# Reading the Cmr5 surface from a nanobody's side

The most distinctive residue of this site is a phenylalanine on a helix of the target, with an isoleucine and an arginine close behind it in the sequence. The target is the bacterial type III-B CRISPR protein Cmr5, and the binder is a nanobody. The structures and outcomes below are computed, not measured: each reported effect rests on how a structure prediction model scored the interface. Whether any of these designs really binds is unknown.

Target sequence: MKLFSDYFKELLEKQSDYFKDDLIKGAYLIGAYSKSIINSSFASDVSKENKTFEKWLSNQKIIAPNLKKIFNKANEFERKLKLGSSTNSDLSQLITTHFCNEKSKSVSRYEISFAFIRGMNDYVKFKKNNQQSGENNE

Starting nanobody: QVQLQESGGGLVQPGGSLRLSCAASGDVSSIEAMGWYRQSPGKQRELVATIMSDGSTYHVYSVKGRFTISRENAKNAWYLQMNSLKPEDTGVYYCHALLGGSRHSWGQGTQVTVSS

Predicted structure:
């Protein structure tokens, strides 16, 4: 099974100019991670917790100053839901690396929102590819 | 290549409603996500709402409960229903398509003016 970090490595090679900005990488990865928390439906204890994160996120502006807060909240929900999947751990590790080393750069609000939404959508595509290689457990 | 054409903008009183439409043509099968952005006077262009490839939606807090993004697959069209409009919603609204990879496309923009 392919990890999201493998997908992201290929993406960086193909689109290095777009992803050379650390804020863009951060927004993208936090978008993907947030979606992974929202879409968690395979844990035996699936509960209202992932719905609670989605509601909380809907009350946030997707802007650079809020990225760390969004990551921290998503990470809080990952722990509470006991997800621990290789995908969730892989994404949180990627974000931790990039946020610790993030270098400030001026980017517009729509660029941050665009990167975040792209990350969410790419996670959906990533999961769909894995679903095609295996049966959905419904 | 994807072309986007917005319609439905105009002048409306506070509390009123508008429905923005975005029609897509060209390689529409490459569209992975659609969004509405706006640029208010003196501000940067910012996200308003998006609908993703799985049908899930996201609306920014300032418009949540008032605006709804939707999709009509049979017509390759996307909509932004705008209710309870406020003067601060005034701006140019752009339809945006996320295509595969880093490719994307913008519409030309449609003006929304909310004033007495």
């Amino acid at each position: 099974m392919k990890l999201f970090s493998d997908y992201f490595k290929e993406l960086l090679e193909k689109q290095s100019d777009y992803f050379k900005d650390d804020l863009i990488k951060g927004a993208y990865l936090i978008g993907a991670y947030s979606k992974s928390i929202i879409n968690s439906s395979f844990a035996s204890d699936v509960s209202k917790e992932n719905k609670t994160f989605e509601k909380w996120l809907s009350n946030q502006k997707i802007i650079a100053p809020n990225l760390k807060k969004i990551f921290n909240k998503a990470n809080e929900f990952e722990r509470k839901l006991k997800l621990g999947s290789s995908t969730n751990s892989d994404l949180s590790q990627l974000i931790t690396t990039h946020f610790c080393n993030e270098k400030s750069k001026s980017v517009s609000r729509y660029e941050i929102s665009f990167a975040f939404i792209r990350g969410m959508n790419d996670y959906v595509k990533f999961k769909k590819n894995n679903q095609q290689s295996g049966e959905n457990n419904e | 290549q994807v072309q986007l054409q917005e319609s439905g903008g105009g002048l409306v009183q506070p509390g009123g409603s508008l429905r923005l439409s975005c029609a897509a043509s060209g390689d529409v099968s490459s569209i992975e996500a659609m969004g509405w952005y706006r640029q208010s006077p003196g501000k940067q262009r910012e996200l308003v709402a998006t609908i993703m490839s799985d049908g899930s939606t996201y609306h920014v807090y300032s418009v949540k409960g008032r605006f709804t993004i939707s999709r009509e697959n049979a017509k390759n069209a996307w909509y932004l229903q705008m209710n309870s409009l406020k003067p601060e919603d005034t701006g140019v609204y752009y339809c945006h398509a996320l295509l595969g990879g880093s490719r994307h496309s913008w519409g030309q923009g449609t003006q929304v003016t909310v004033s007495s």

Residues are numbered sequentially along each chain, not by an antibody scheme. The phenylalanine is Phe114 of the target. In the starting model, His96 and His104 of the binder's CDR3 packed against it, while Leu98 lay against target Arg118 and Asn121. CDR2 covered target Met120, Asn121 and Lys35, and Glu32 of CDR1 paired with target Lys125. This nanobody was the first parent, the design against which the next was compared.

## CDR2 and the CDR loops around Arg118

The first design carried one CDR2 substitution, M52A. According to the prediction, M52A made the binder worse at holding the target. In the parent, Met52 packed against target Met120; Ala52 made no lasting contact. The shorter side chain probably left a hydrophobic contact unfilled. The parent stayed as it was.

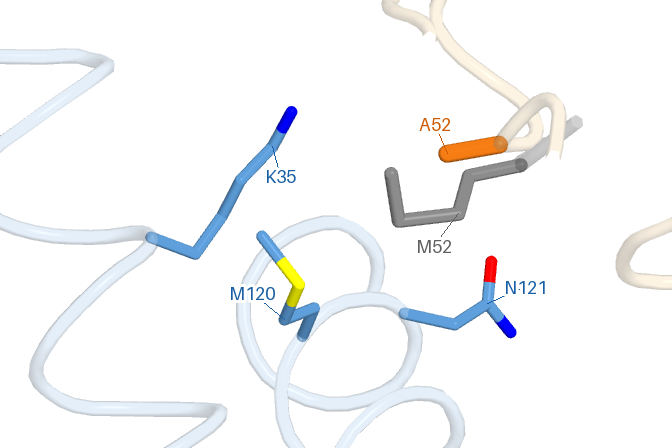
Close-up of M52A, with the old side chain in gray, the new one in orange and target residues Lys35, Met120 and Asn121 in blue. These views use one predicted model apiece and draw its polar contacts as dashes; some don't hold up in repeat predictions, and the text doesn't count them.

The next design changed a CDR3 glycine, G101R. Predicted affinity annotation (G101R): no clear departure from the parent. The backbone of Gly101 had hydrogen-bonded to target Arg118. In a shifted pose, the Arg101 side chain instead hydrogen-bonded to the backbone of target Asp17 and packed on Tyr18, Lys20 and Glu111. Its closeness to Lys20, also positively charged, may have offset the new contacts. The substitution was not kept.

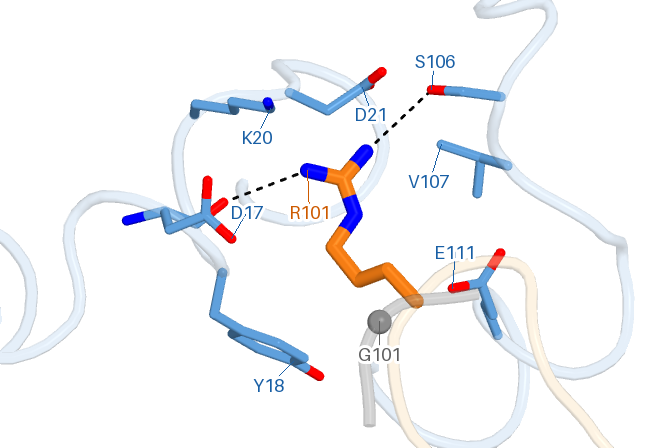
Close-up of G101R, with the old binder laid onto the new pose, near target residues Tyr18, Lys20 and Glu111.

Two loops changed together in the design with E32G in CDR1 and L98I in CDR3. By the model's reckoning, the E32G and L98I variant was a weaker binder than the parent. Glu32 had formed a salt bridge with target Lys125, despite sitting near the like-charged Asp122; Gly32 touched nothing steadily. Ile98 packed on Phe114 rather than on Arg118 and Asn121, and the whole pose moved. Losing the acid opposite Lys125 is a likely contributor, but the pair was not separated. The parent was unchanged.

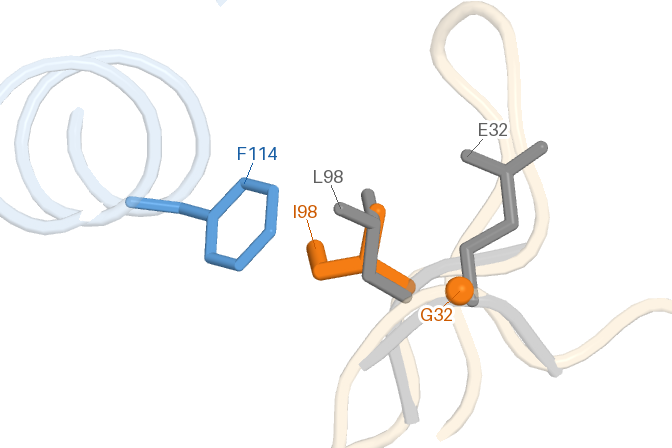
Close-up of E32G and L98I, with the old binder laid onto the new pose, near target Phe114.

## The CDR2 tip beside Lys35

The next design combined M52A with D54N, both in CDR2. According to the prediction, M52A with D54N made the binder much worse at holding the target. Asp54 had bridged to target Lys35 and packed on Val124, while Met52 had covered Met120. The model gave no trustworthy placement for the variant, so its new contacts cannot be read. M52A alone had cost less, which suggests that replacing the acid with neutral asparagine added to the loss. Neither change was kept.

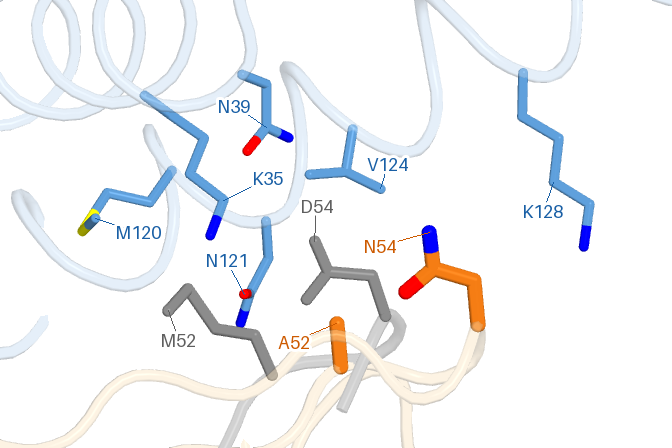
Close-up of M52A and D54N near target residues Lys35, Met120 and Val124.

Another pair joined D54R in CDR2 to H104V in CDR3. Predicted affinity annotation (D54R, H104V): a large decline from the parent. Arg54 replaced the acid that had paired with target Lys35, and Val104 replaced a histidine that had packed on Phe114. Again the predicted pose was too uncertain to interpret. Putting a positive charge near Lys35 would be expected to repel, though the share owed to H104V is unknown. The parent carried on without either.

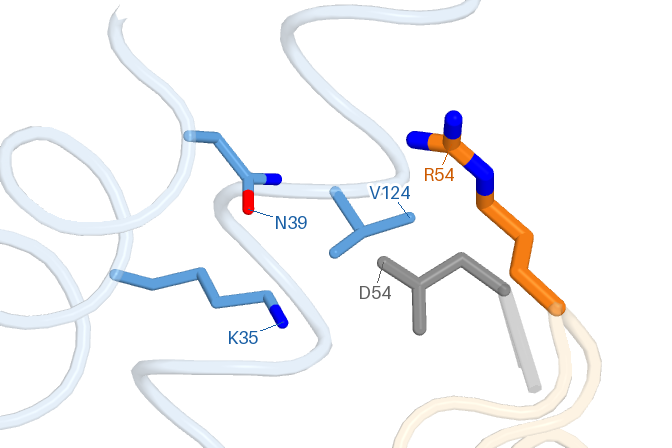
Close-up of D54R, with the variant laid onto the earlier design's pose, near target residues Lys35, Asn39 and Val124.

Between those two CDR2 positions lies Ser53, which the next design altered with S53H. By the model's reckoning, the S53H variant was a weaker binder than the parent. Ser53 had hydrogen-bonded to target Asn121 through both its backbone and its side chain. His53 made no steady contact, and the binder settled in a different pose. The larger ring may not have fitted where serine had. Serine was retained.

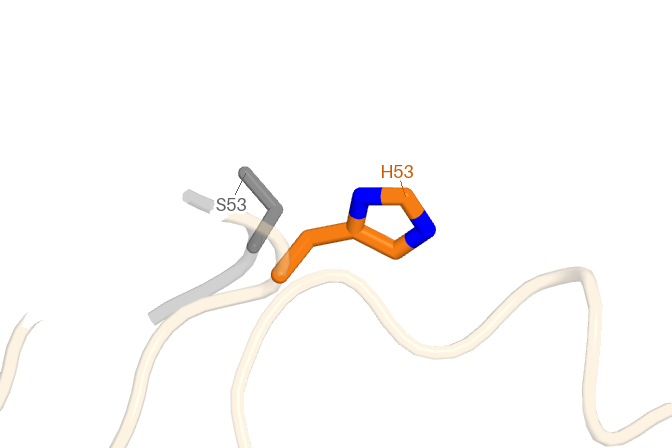
Close-up of S53H, with the old binder laid onto the new pose and no target residue close enough to be drawn.

## CDR3 over Phe114 and Arg118

The next design paired two CDR3 substitutions, L98F and G101R. According to the prediction, L98F with G101R made the binder worse at holding the target. Phe98 packed on target Phe114 and Arg118 but gave up Asn121. Arg101 only grazed Gln15 and Arg118, and the backbone hydrogen bond once made by Gly101 was gone. Elsewhere, Tyr58 moved from target Leu57 to Ile117. Since G101R alone had been roughly neutral, the bulkier Phe98 is a suspect, not a proven cause. Neither was carried forward.

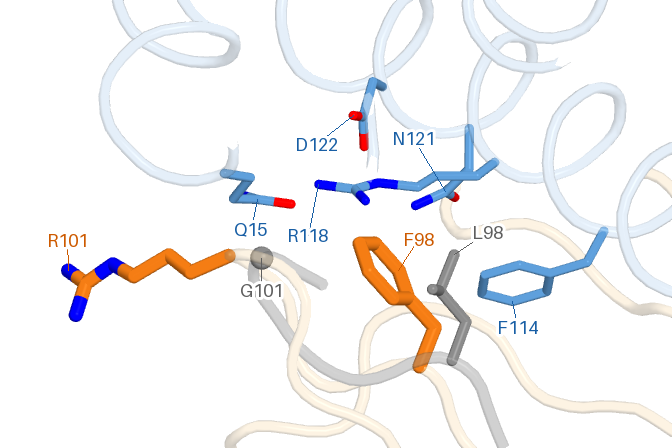
Close-up of L98F and G101R near target residues Gln15, Phe114, Arg118 and Asn121.

CDR2 and CDR3 changed together in the design with M52L and L98I. Predicted affinity annotation (M52L, L98I): a plain improvement over the parent. Leu52 kept the contact with target Met120 and added one with Lys35. Ile98 exchanged Asn121 for Phe114 and Ile117 while keeping Arg118. More contact between nonpolar side chains may explain the gain, but it cannot be assigned to either substitution alone. Both were carried forward in the new parent.

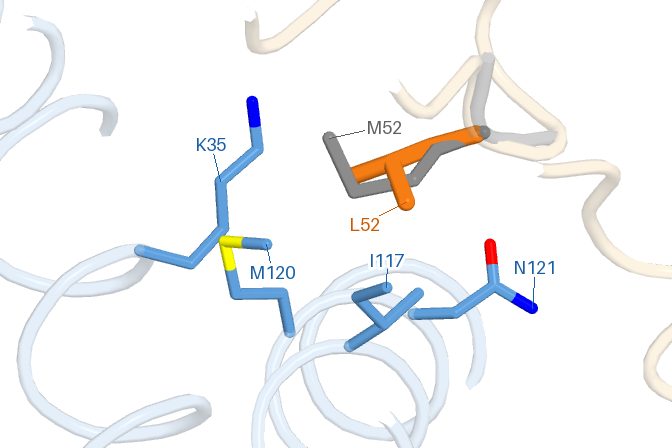
Close-up of M52L near target residues Lys35, Ile117, Met120 and Asn121.

## The lysines at the edges of the site

The next design returned to CDR1 with E32R. By the model's reckoning, the E32R variant was a far weaker binder than the parent. Glu32 had kept its salt bridge with target Lys125 and also hydrogen-bonded to Asn121 through its backbone. No dependable pose emerged for Arg32. Repulsion from Lys125 is the likely reason, even though the acidic Asp122 is nearby. Glutamate stayed.

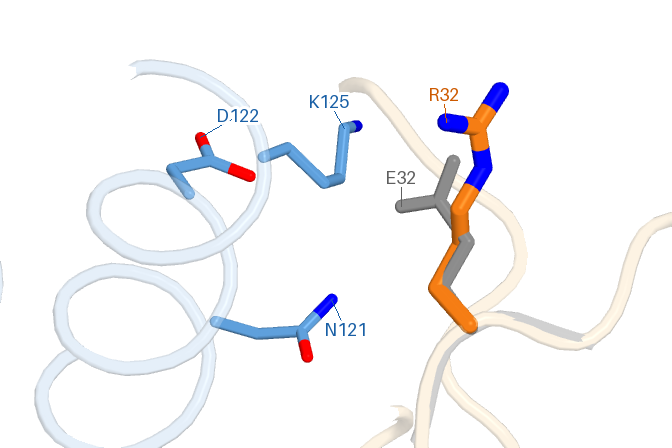
Close-up of E32R, with the variant laid onto the earlier design's pose, near target residues Asn121, Asp122 and Lys125.

At the CDR2 tip, the next design made a single substitution, D54V. According to the prediction, D54V made the binder much worse at holding the target. Val54 still packed on target Val124, but the salt bridge with Lys35 was lost. Leu52 also left Lys35, and the backbone hydrogen bonds from Glu32 and Ser53 to Asn121 disappeared. New hydrogen bonds from the Glu32 side chain to Asn121 and the Gly101 backbone to Arg118 did not compensate. The missing negative charge is the simplest explanation. Aspartate was retained.

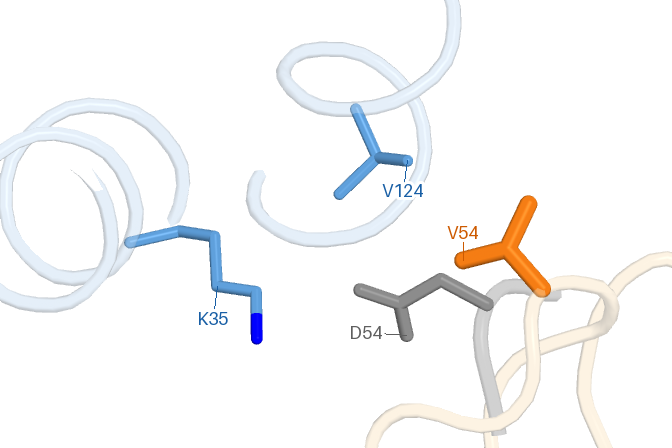
Close-up of D54V near target residues Lys35 and Val124.

## The pocket side of CDR3, from Leu11 to Phe19

The next design changed a CDR3 serine, S102M. Predicted affinity annotation (S102M): a plain improvement over the parent. Ser102 had hydrogen-bonded to target Gln15 and packed on Gln15 and Tyr18. Met102 gave up that hydrogen bond but lay across Leu11, Gln15, Tyr18, Phe19 and Arg118. A longer, nonpolar side chain probably suits this largely hydrophobic patch better. S102M joined M52L and L98I in the parent.

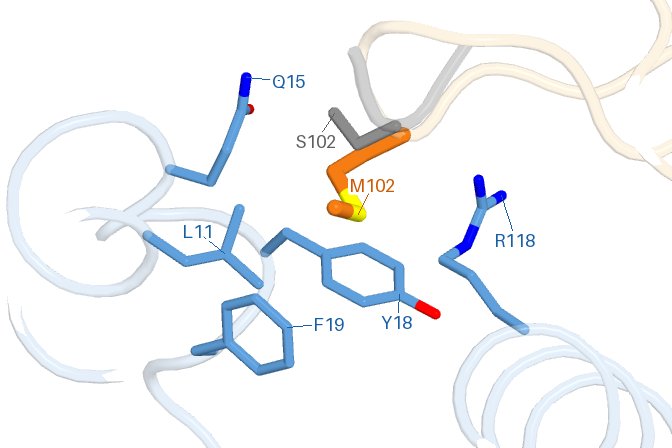
Close-up of S102M near target residues Leu11, Gln15, Tyr18, Phe19 and Arg118.

D54L in CDR2 and I98A in CDR3 came together in the next design. By the model's reckoning, the D54L and I98A variant was a far weaker binder than the parent. Asp54 now packed on target Val124 without a listed salt bridge, and Ile98 covered Phe114, Ile117 and Arg118. The variant had no reliably predicted pose. Alanine offers less surface to that trio, and leucine lacks aspartate's charge; either or both could have contributed. Neither was kept.

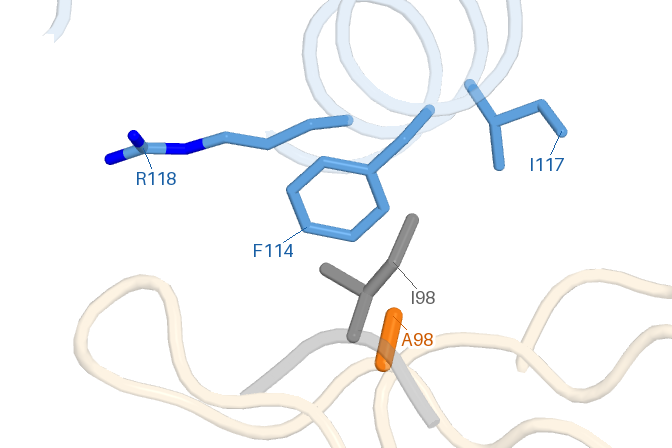
Close-up of I98A near target residues Phe114, Ile117 and Arg118.

The next design also touched both loops, with Y58F in CDR2 and M102L in CDR3. According to the prediction, Y58F with M102L made the binder no clearly better or worse at holding the target. Phe58 kept tyrosine's packing on target Leu57 and Ser58. Leu102 lost Leu11 and Phe19 but held Gln15, Tyr18 and Arg118, and its backbone gained a hydrogen bond to Arg118. Similar nonpolar character may explain the tolerance, although opposing effects could be hidden in the pair. The parent kept Tyr58 and Met102.

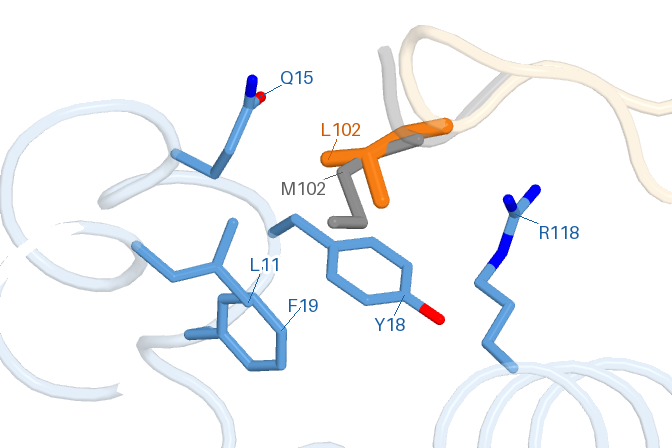
Close-up of M102L near target residues Leu11, Gln15, Tyr18, Phe19 and Arg118.

## The CDR1 alanine beside Ile117

The next design trimmed a small CDR1 residue, A33G. Predicted affinity annotation (A33G): a large decline from the parent. Ala33 had made only a light contact with target Ile117; Gly33 made none, and Ile98 lost its packing on Phe114. These changes seem too small to account for the whole drop. Glycine's added backbone flexibility may have played a part. Alanine remained.

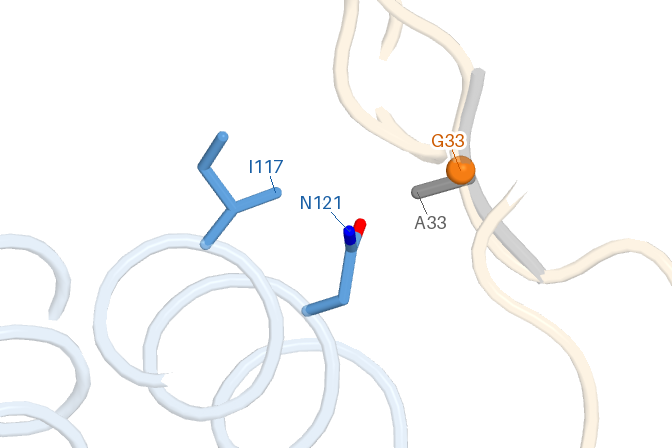
Close-up of A33G near target residues Ile117 and Asn121.

The same position was enlarged in the next design, A33Y. By the model's reckoning, the A33Y variant was a weaker binder than the parent. Tyr33 packed on target Ile117 and Asn121, yet neighboring contacts went missing: the Glu32 backbone hydrogen bond to Asn121, Ile98's packing on Arg118, and the Leu99 backbone hydrogen bond to Arg118. The bulky ring may have crowded those neighbors. The parent kept Ala33.

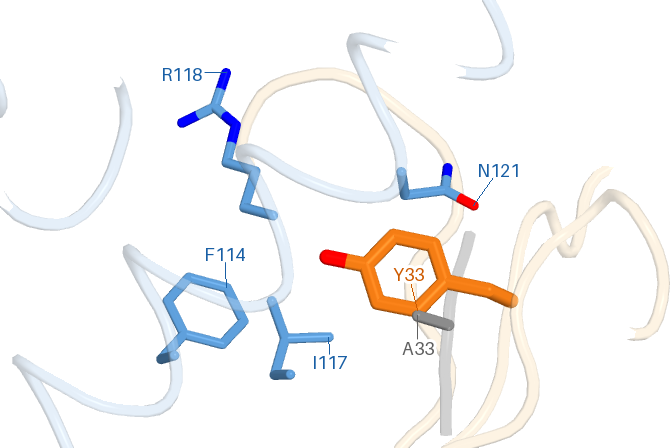
Close-up of A33Y near target residues Phe114, Ile117, Arg118 and Asn121.

## The outer face of CDR2

The next design placed a large aromatic at the CDR2 tip, D54W. According to the prediction, D54W made the binder worse at holding the target. Trp54 packed on target Val124, Lys125 and Lys128, and Tyr58 gained contact with Met120. The extra contacts did not pay off, perhaps because tryptophan cannot supply the negative charge that suits this lysine-rich edge. Aspartate stayed in the parent.

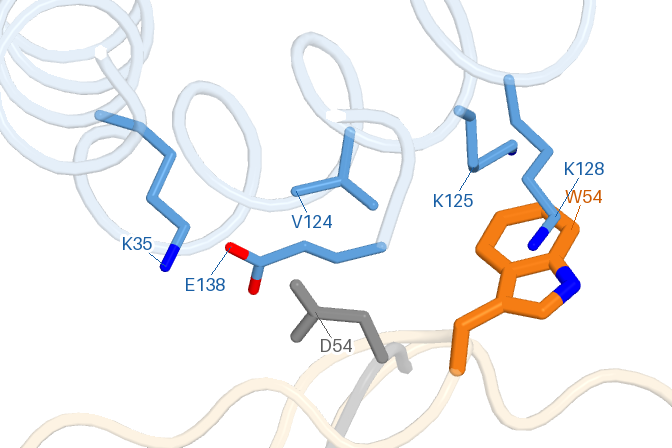
Close-up of D54W near target residues Lys35, Val124, Lys125 and Lys128.

Nearby, the next design carried S56Y. Predicted affinity annotation (S56Y): no clear departure from the parent. Ser56 had hydrogen-bonded to target Lys35. Tyr56 packed on Lys35, Ile38 and the target's Glu54, and hydrogen-bonded to that glutamate, while the binder's own Asp54 regained its salt bridge with Lys35. Why these additions brought no predicted gain is not clear from the contacts. Serine was kept.

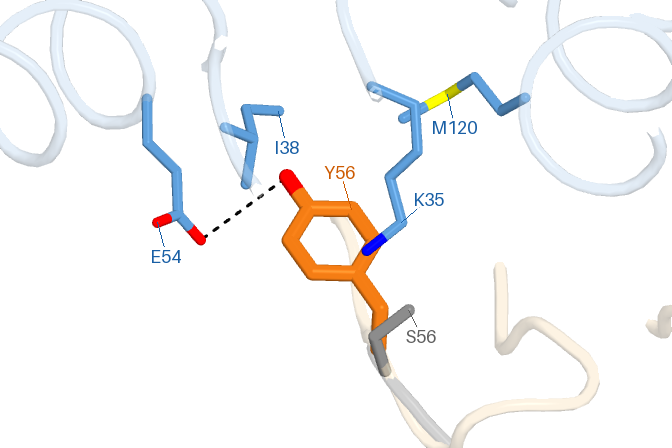
Close-up of S56Y near target residues Lys35, Ile38, Glu54 and Met120.

Another CDR2 substitution, Y58K, made up the next design. By the model's reckoning, the Y58K variant was a far weaker binder than the parent. Tyr58 had packed on target Leu57 and Ser58, but the lysine variant had no pose firm enough to interpret. Losing the aromatic ring is a plausible cause, since phenylalanine had been tolerated here alongside M102L. Tyrosine was retained.

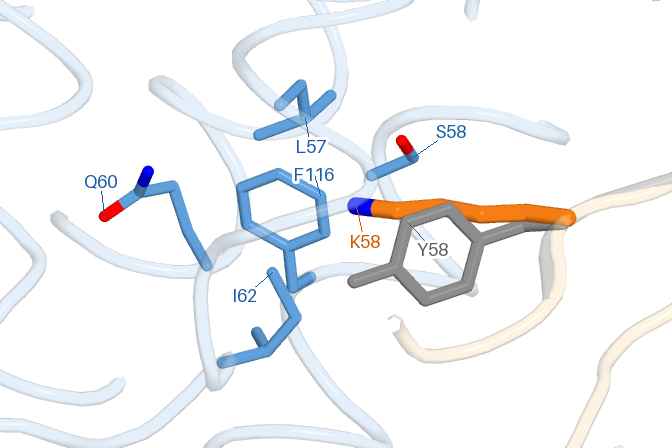
Close-up of Y58K, with the variant laid onto the earlier design's pose, near target residues Leu57, Ser58, Gln60 and Ile62.

## The overall best design

The best design overall was the parent carrying M52L, L98I and S102M. It was predicted to be a far stronger binder than the starting nanobody, with a confidently modelled interface.

Final nanobody: QVQLQESGGGLVQPGGSLRLSCAASGDVSSIEAMGWYRQSPGKQRELVATILSDGSTYHVYSVKGRFTISRENAKNAWYLQMNSLKPEDTGVYYCHAILGGMRHSWGQGTQVTVSS

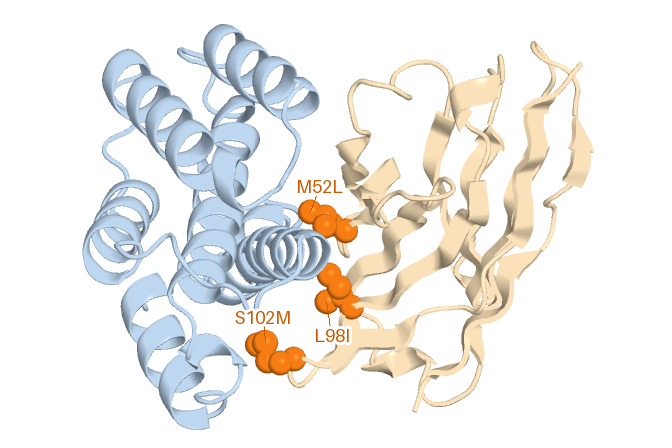
The whole final complex, with the target in pale blue, the binder in pale orange and the side chains that differ from the start as orange spheres.

## What the Cmr5 site wants from a binder

The predictions favored nonpolar side chains over the center of the site. Position 52 suited leucine or methionine better than alanine, facing target Met120. Position 98 seemed to suit isoleucine, against Phe114, Ile117 and Arg118, though its changes always came with others. Position 102 favored methionine over serine across Leu11 to Phe19, and leucine looked tolerable there.

Around that center, the predictions favored acids facing lysines: Asp54 near Lys35, and Glu32 against Lys125. Every replacement tried at 54 coincided with a loss, including those that kept or added packing, although several came in pairs. Positive charge at 32 or 54 is best avoided.

The remaining positions called for fit. Ala33 appeared to need to stay small without becoming glycine. Ser53 was preferred to histidine beside Asn121, and position 58 appeared to want an aromatic ring, not lysine. Position 56 accepted serine or tyrosine about equally, leaving some freedom there. Position 101 tolerated arginine alone, but with a changed pose, so it offers a less certain route to improvement.